# Designing a minibinder against a DUF4864 domain-containing protein

The site on this DUF4864 domain-containing protein poses a mixed chemical problem. Its helices and strands present aromatic and aliphatic side chains alongside arginine and glutamate, so a binder must cover nonpolar surface while leaving the charges solvated or paired. Nothing here is measured: both the structures and the outcomes are computational predictions.

Target sequence: MVFSALKSRFSLLLVLLSLSFAGSLHAQTFSDADRTAIRGVIQAQMDAFARDDAPAAFGFATPSLQTQFGSPSRFLALVREAYAPVYRPGSVWFGALKSSDGTPVQMVHLTDSKGASVLAIYFMERQKDGGWRIAGCRLLQDPGLDS

Starting binder sequence: EKKKNYPYFPYPKDSDGKYDPYQAKYLESRGYKKIKETDKYVVLKKDNLVIEISNKGVAMYEEE

In silico complex, binder last:
């Protein structure tokens, strides 16, 4: 019947359109396990900095970052000189975990030794075994509480 | 003379090709002096320590 065939063609077209829209509406999410693991890695690295344990702190970096540095002691030296708010934070508060162009980003609000606010942005990488490692870190002025 | 440590502590995506001045201001507060600056990177020095900040990240080397 012509009426039945027309319905079938319209149904196929609507389904294809719906699939296109559904694909466009997907948002990247992080499980509770991912949130916990990412925070744990960052905290463990800060704990290693507190002990001046260069091998342990270096171990939380991605294999690519480890290869680039080649030396746990050089890694720690750079962190001590250029990343002092991460090396010796006053307070630590974990903010949003989100995706930036497909890269997981953990916001960490810190205070430095003088109590000034600092925003540390941790770029995270999931490993093949499901664990997480630190791919990079950027320090910014914390735009948080302007009031 | 200069021993460059090219390992950056990286930014995984292009951060618009410019460096962020916050970390340079922080280093200046710790006694570093800018010895070269463009809109894309800055080089700071204190004693024998040299730090470069760019859109790729932060690198450090020691001069002898």
């Amino acid at each position: 019947m012509v009426f039945s065939a027309l319905k079938s063609r319209f149904s196929l077209l609507l389904v294809l359109l719906s699939l296109s829209f559904a694909g466009s509406l997907h948002a990247q999410t992080f499980s509770d396990a991912d949130r916990t693991a990412i925070r744990g890695v960052i905290q463990a690295q800060m704990d290693a900095f507190a002990r001046d344990d260069a091998p342990a702190a270096f171990g939380f970096a991605t294999p690519s970052l480890q290869t680039q540095f080649g030396s746990p002691s050089r890694f720690l030296a750079l962190v001590r000189e250029a990343y002092a708010p991460v090396y010796r934070p006053g307070s630590v508060w974990f903010g949003a975990l989100k995706s930036s162009d497909g890269t997981p980003v953990q916001m960490v609000h810190l205070t430095d030794s003088k109590g000034a606010s600092v925003l540390a942005i941790y770029f995270m990488e999931r490993q093949k075994d499901g664990g997480w490692r630190i791919a990079g870190c950027r320090l910014l002025q914390d735009p948080g509480l302007d009031s | 003379e200069k021993k460059k440590n090219y390992p950056y502590f990286p930014y995984p995506k292009d951060s618009d090709g410019k460096y962020d001045p916050y970390q340079a201001k922080y280093l200046e507060s710790r006694g570093y002096k800018k010895i070269k600056e463009t809109d894309k990177y800055v080089v700071l020095k204190k004693d024998n320590l040299v730090i470069e900040i760019s859109n790729k990240g932060v690198a450090m080397y020691e001069e002898e």

The binder has 64 residues, and every residue mentioned with a higher number belongs to the target. Each variant is made from, and compared with, the current lead, meaning the best design so far.

## The first strand, the helix and their neighbours

The first variant combines F9->M, Q23->I and L49->I, and the modelled interface improves. On the binder's first strand, M9 keeps target Y83, G136 and C137, exchanging L65, F75 and L78 for F69. In the helix, I23 replaces a hydrogen bond to the target's A82 backbone with packing against A82, Y83 and L139, plausibly a better match for this nonpolar patch. Position 49, on the fourth strand, loses target E81. The contributions cannot be separated, and all three substitutions carry forward.

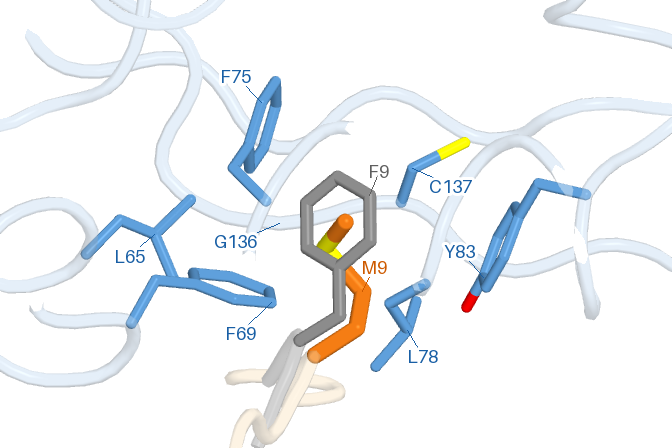
F9->M near target F69, Y83, G136 and C137, with the old side chain gray, the new one orange and target residues blue. In every panel, a dashed line is a polar contact in that particular model; the text counts only contacts that most of the models share.

With P7->Q, Y8->W and I51->Y, the modelled interface deteriorates sharply. In the current lead, first-strand P7 rests against target F69, R74 and L78, Y8 meets Q68, and fourth-strand I51 meets E81. Larger side chains may crowd these spots, but the variant cannot be placed reliably enough to tell.

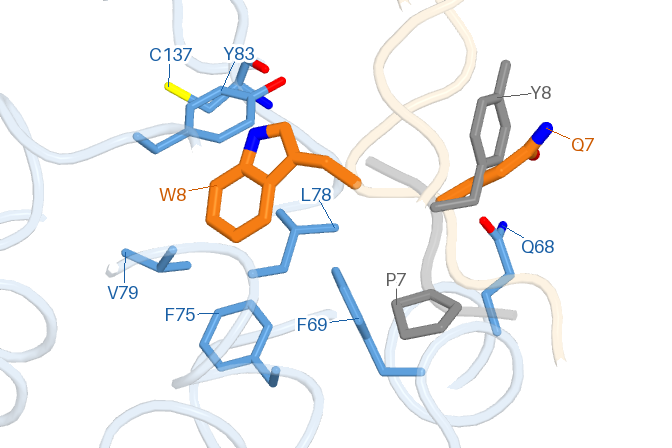
Y8->W and P7->Q near target Q68, F69, F75 and L78.

Pairing S15->R with M60->Y also brings a large deterioration. The loop serine only grazes target R138, whereas R15 lies against it, bringing two positive charges together. On the fifth strand, Y60 retains methionine's contacts with target A77, L78 and E81. Repulsion is a likely cause, though the bulkier tyrosine may contribute.

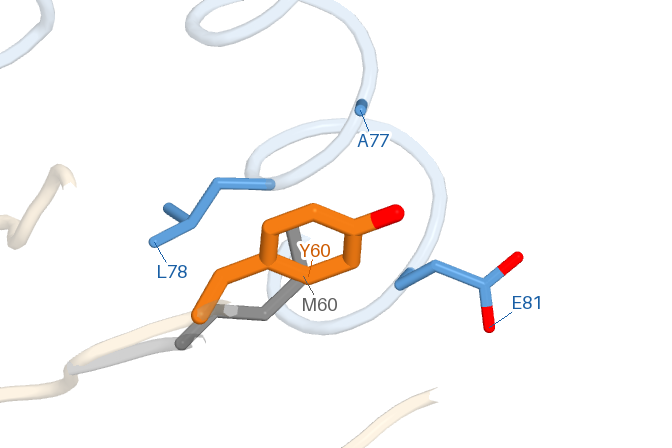
M60->Y beside target A77, L78 and E81.

After M9->F and Y22->F, the modelled interface deteriorates greatly. F9 reaches only target L65, losing methionine's hold on F69, Y83, G136 and C137. Helix residue 22, without its hydroxyl, stays against target V118 and L139 through Q141 but loses P85. Binder I23 also leaves target A82, suggesting that both strand and helix sit less well.

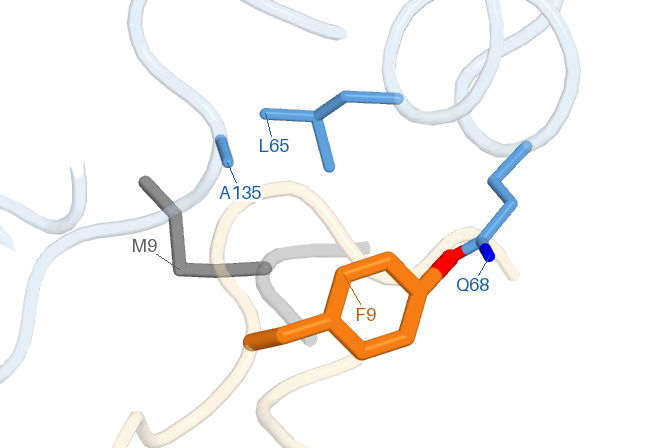
M9->F near target L65, Q68 and A135, with the old binder superimposed on the new pose.

The substitutions P7->S and Y8->E improve the modelled interface. S7 keeps target F69 while giving up R74 and L78. Where Y8 leans on target Q68, E8 forms a backbone-to-backbone hydrogen bond with it. Removing proline's constraint may let the strand settle differently against this target helix. The variant becomes the current lead.

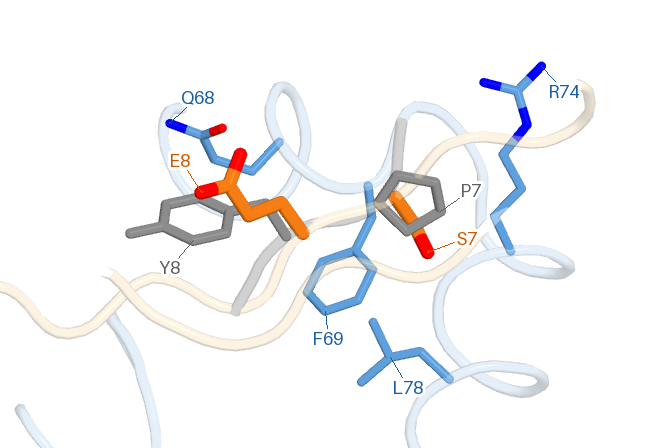
P7->S and Y8->E with target Q68, F69, R74 and L78.

E8->Q with Y11->F leaves the modelled interface essentially unchanged. Q8 preserves the backbone bond to target Q68 and adds further hydrogen bonding and packing there. In the following loop, F11 lies against target R138 just as tyrosine does. Neither the charge at 8 nor the hydroxyl at 11 appears essential in this combination, and the current lead stays.

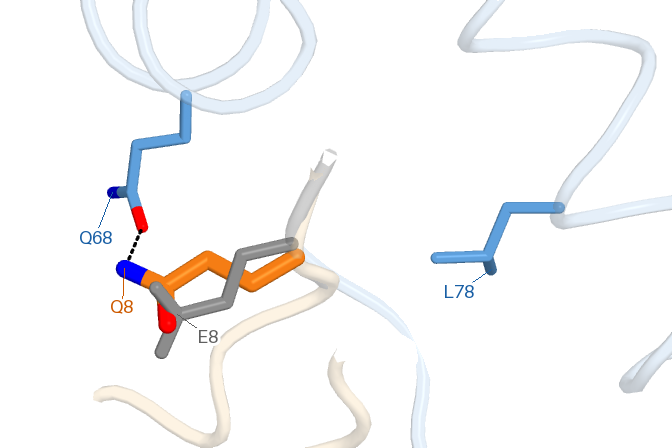
E8->Q beside target Q68 and L78.

## The loops and the fifth strand

Under Y6->V, D20->P and Y32->F, the modelled interface deteriorates severely. These are all loop positions: Y6 skims target Q68, F69 and R74, D20 forms a salt bridge with R138, and Y32 hydrogen-bonds to E81. Proline and phenylalanine cannot supply those polar interactions, which may matter, but the variant has no dependable pose to inspect.

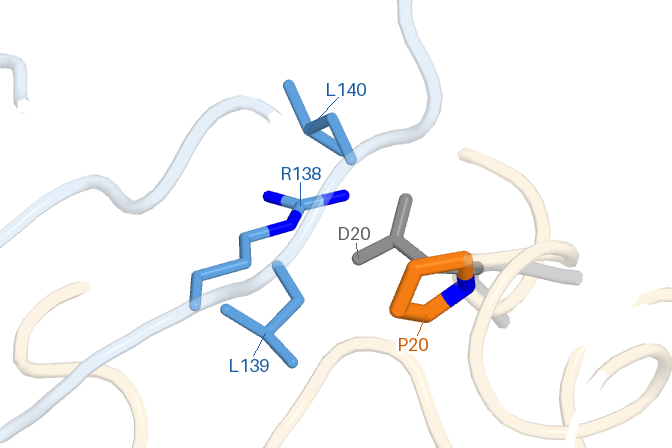
D20->P near target R138, L139 and L140.

Combining Y6->T, P12->F and V58->F causes another large deterioration. In the current lead, Y6 is peripheral, loop residue P12 sits against target F123, and fifth-strand V58 meets Y83. Phenylalanine may be too large to replace these compact side chains, although the binder's placement is too uncertain to establish a clash.

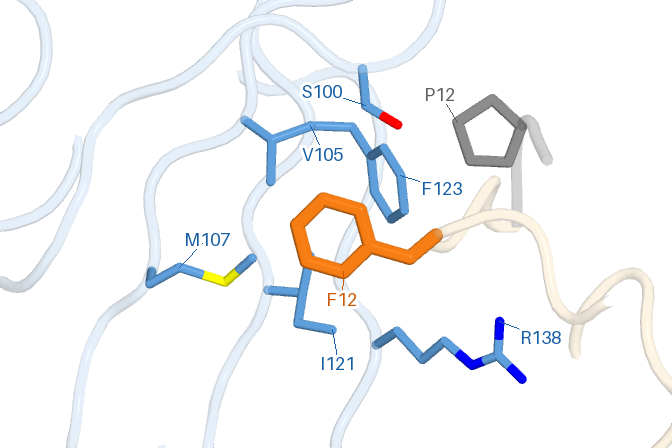
P12->F near target V105, M107, I121 and F123, with the variant superimposed on the earlier design's pose.

The variant carrying S7->V, Y32->W and M60->Q shows a marked deterioration of the modelled interface. The binder adopts a different pose, and V7 has no consistent target partner. W32 leaves target E81 for a hydrogen bond to D142 and contact with P143, while Q60 abandons A77, L78 and E81 and merely brushes L140. The original residues may together hold the binder against the target's helical side.

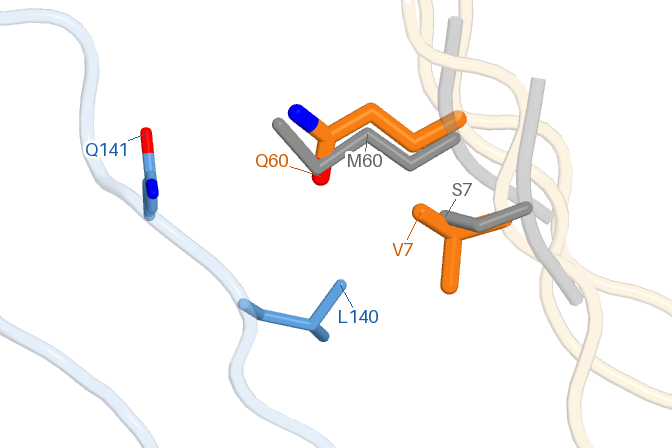
M60->Q and S7->V with target L140 and Q141, the old binder overlaid on the new pose.

## Contacts around target Q68 and Y83

When E8->D accompanies Y11->F, the modelled interface deteriorates strongly. F11 still meets target R138, but D8 loses the backbone hydrogen bond to Q68 and makes only glancing contacts. This variant differs from the earlier Q8/F11 variant only at position 8, which implicates aspartate. Its shorter side chain holds the charge near the backbone and generally suits strands poorly.

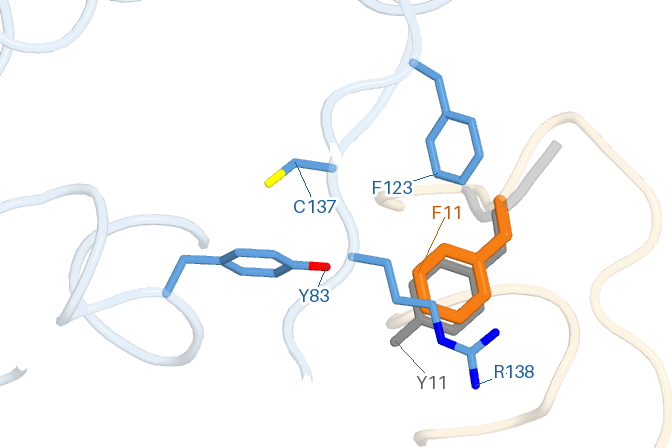
Y11->F among target Y83, F123, C137 and R138.

M9->F together with I23->V produces a steep deterioration. F9 retains all of methionine's present partners, target L65, F69, Y83, G136 and C137, and adds L78. The shorter V23 loses Y83 and L139 and scarcely reaches A82. Lost helix packing is the more visible explanation, though a cost from the rigid ring at 9 remains possible.

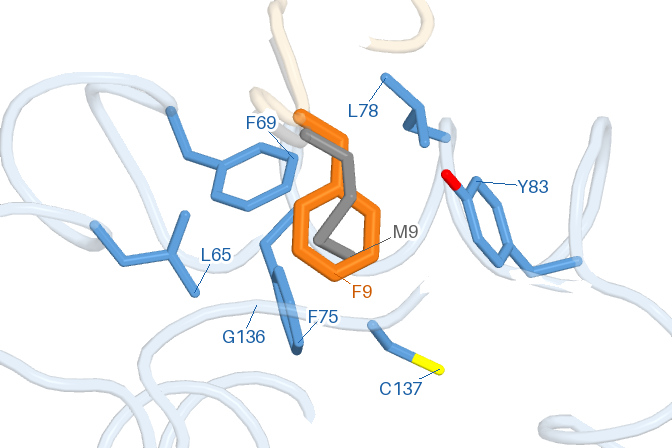
M9->F among target L65, F69, L78, Y83, G136 and C137.

Restoring two starting residues through E8->Y and I23->Q makes the modelled interface deteriorate. Y8 trades the backbone bond with target Q68 for packing. Q23 regains its hydrogen bond to the target's A82 backbone but gives up packing against A82, Y83 and L139. Position 23 may be better served by covering that nonpolar surface, although the two effects are not isolated.

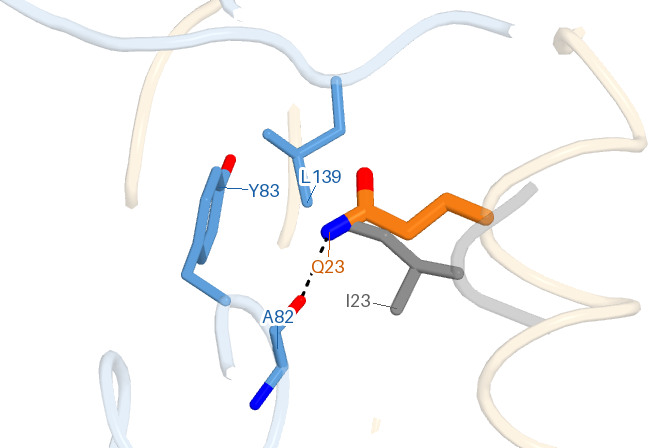
I23->Q beside target A82, Y83 and L139.

## The surroundings of target R138 and R74

With D14->S and S15->K, the modelled interface improves. Neither original loop residue has a consistent target contact; afterwards S14 just grazes R138 and K15 remains unengaged. Nearby, binder Y11 gains target F123, and binder K18 makes a backbone hydrogen bond to R138. The benefit therefore seems indirect, perhaps through loop shape. Both substitutions enter the current lead.

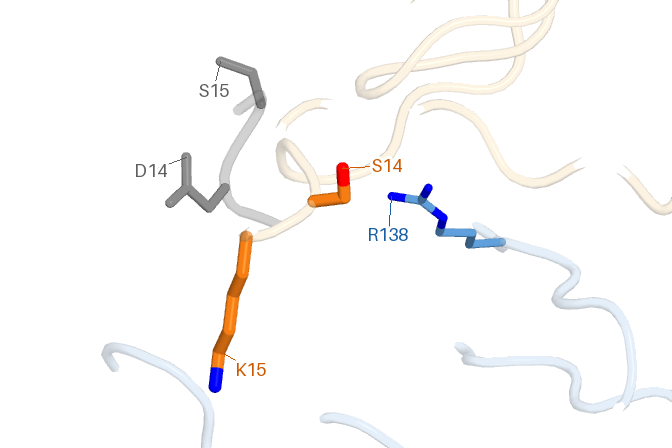
D14->S and S15->K near target R138, with the old binder overlaid on the new pose.

Introducing N5->E, D20->S and Y22->K makes the modelled interface deteriorate drastically. In the current lead, loop residue N5 hydrogen-bonds to target R74, and D20 touches L140 and bonds to the Q141 backbone. Binder Y22 covers P85, V118, L139 and Q141 while hydrogen-bonding to D112. Lysine is probably a poor replacement for that broad ring, but no trustworthy pose emerges to separate the three effects.

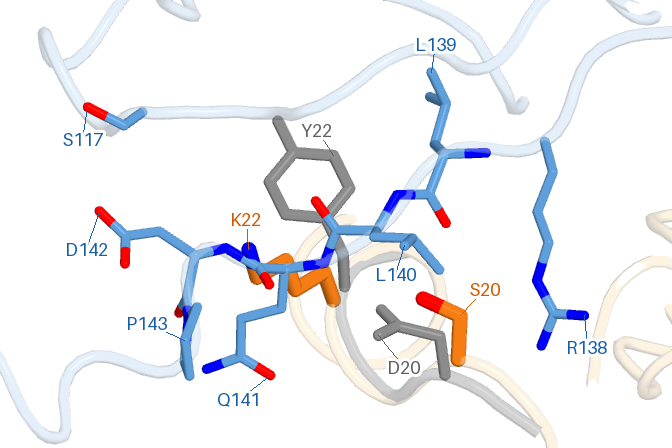
Y22->K and D20->S near target R138, L139, L140 and Q141, with the variant placed on the earlier design's pose.

For E8->D plus I23->L, the deterioration is again large. E8 now makes only light contacts around target Q68, as does D8, so contacts at that position explain little. L23 loses target Y83 and L139 and only skims A82, while the hydrogen bonds from binder K18 and D20 disappear. Leucine matches isoleucine in size, so branching may matter, though aspartate could share the blame.

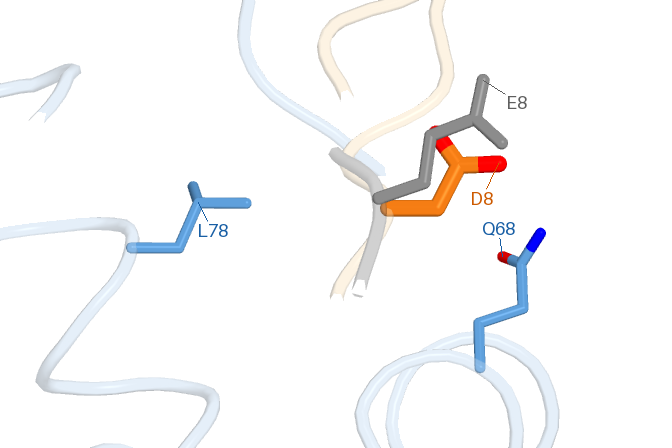
E8->D beside target Q68 and L78.

Following Y6->I and L27->F, the modelled interface deteriorates heavily. Y6 lies at the fringe of target Q68, F69 and R74, and helix residue L27 hardly reaches E81. The variant cannot be positioned with confidence, and these sparse contacts do not explain the loss.

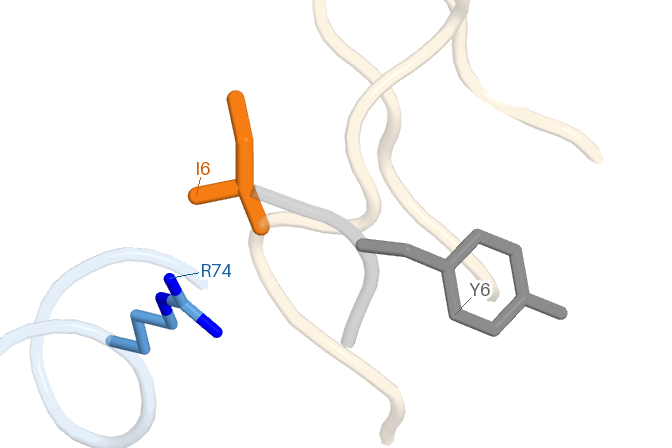
Y6->I near target R74, with the variant overlaid on the earlier design's pose.

P10->G and Y11->F together lead to a major deterioration. In the current lead, first-strand P10 rests against target L65 and Q68, and Y11 against F123 and R138; the variant's placement is unresolved. Glycine removes both proline's packing surface and its rigidity. It is the likelier cause, since F11 is tolerated alongside Q8, albeit in an earlier lead.

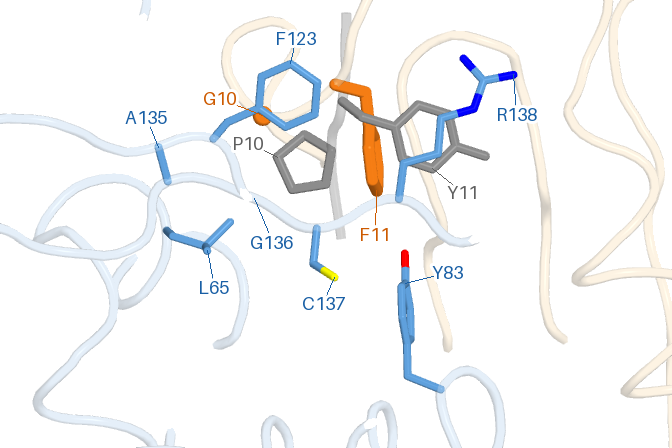
P10->G and Y11->F with target L65, Y83, F123 and R138.

## The whole interface

The best design overall carries P7->S, Y8->E, F9->M, D14->S, S15->K, Q23->I and L49->I. Its modelled interface is greatly improved over the start and is predicted with confidence.

Final binder sequence: EKKKNYSEMPYPKSKDGKYDPYIAKYLESRGYKKIKETDKYVVLKKDNIVIEISNKGVAMYEEE

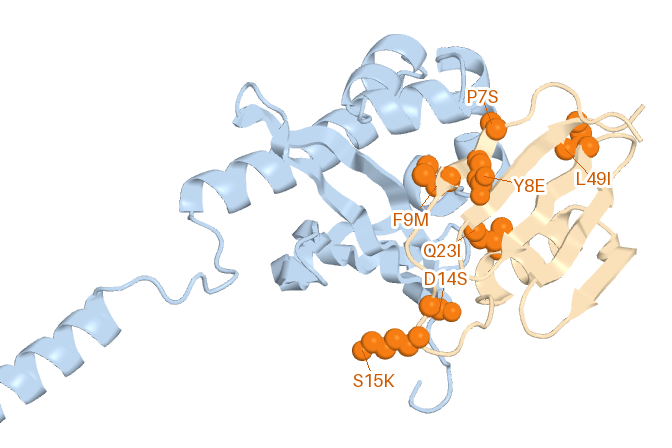
The final complex, with the target pale blue, the binder pale orange and side chains that differ from the start as orange spheres.

The predictions favor a binder that surrounds target Y83 with well-fitted nonpolar side chains: flexible methionine at 9, isoleucine at 23 and compact valine at 58. Binder M60 extends this coverage over target A77 and L78, while P10, P12 and an aromatic residue at 11 cover L65, F123 and R138. Tyrosines at 22 and 32 combine packing with hydrogen bonds to target D112 and E81, respectively. Around this core, the favored residues are polar: N5 facing target R74, serine at 7, glutamate or possibly glutamine at 8, the S14/K15 loop, and D20 beside the target's Q141 backbone.

The predictions disfavor aspartate at binder position 8. With less certainty, because the substitutions come in groups, they also argue against valine, leucine or glutamine at 23, phenylalanine at 9, glycine at 10, bulky rings at 12 and 58, and a positive charge pressed against target R138. Even lightly contacting positions call for care, since every variant that replaces binder Y6 fares far worse.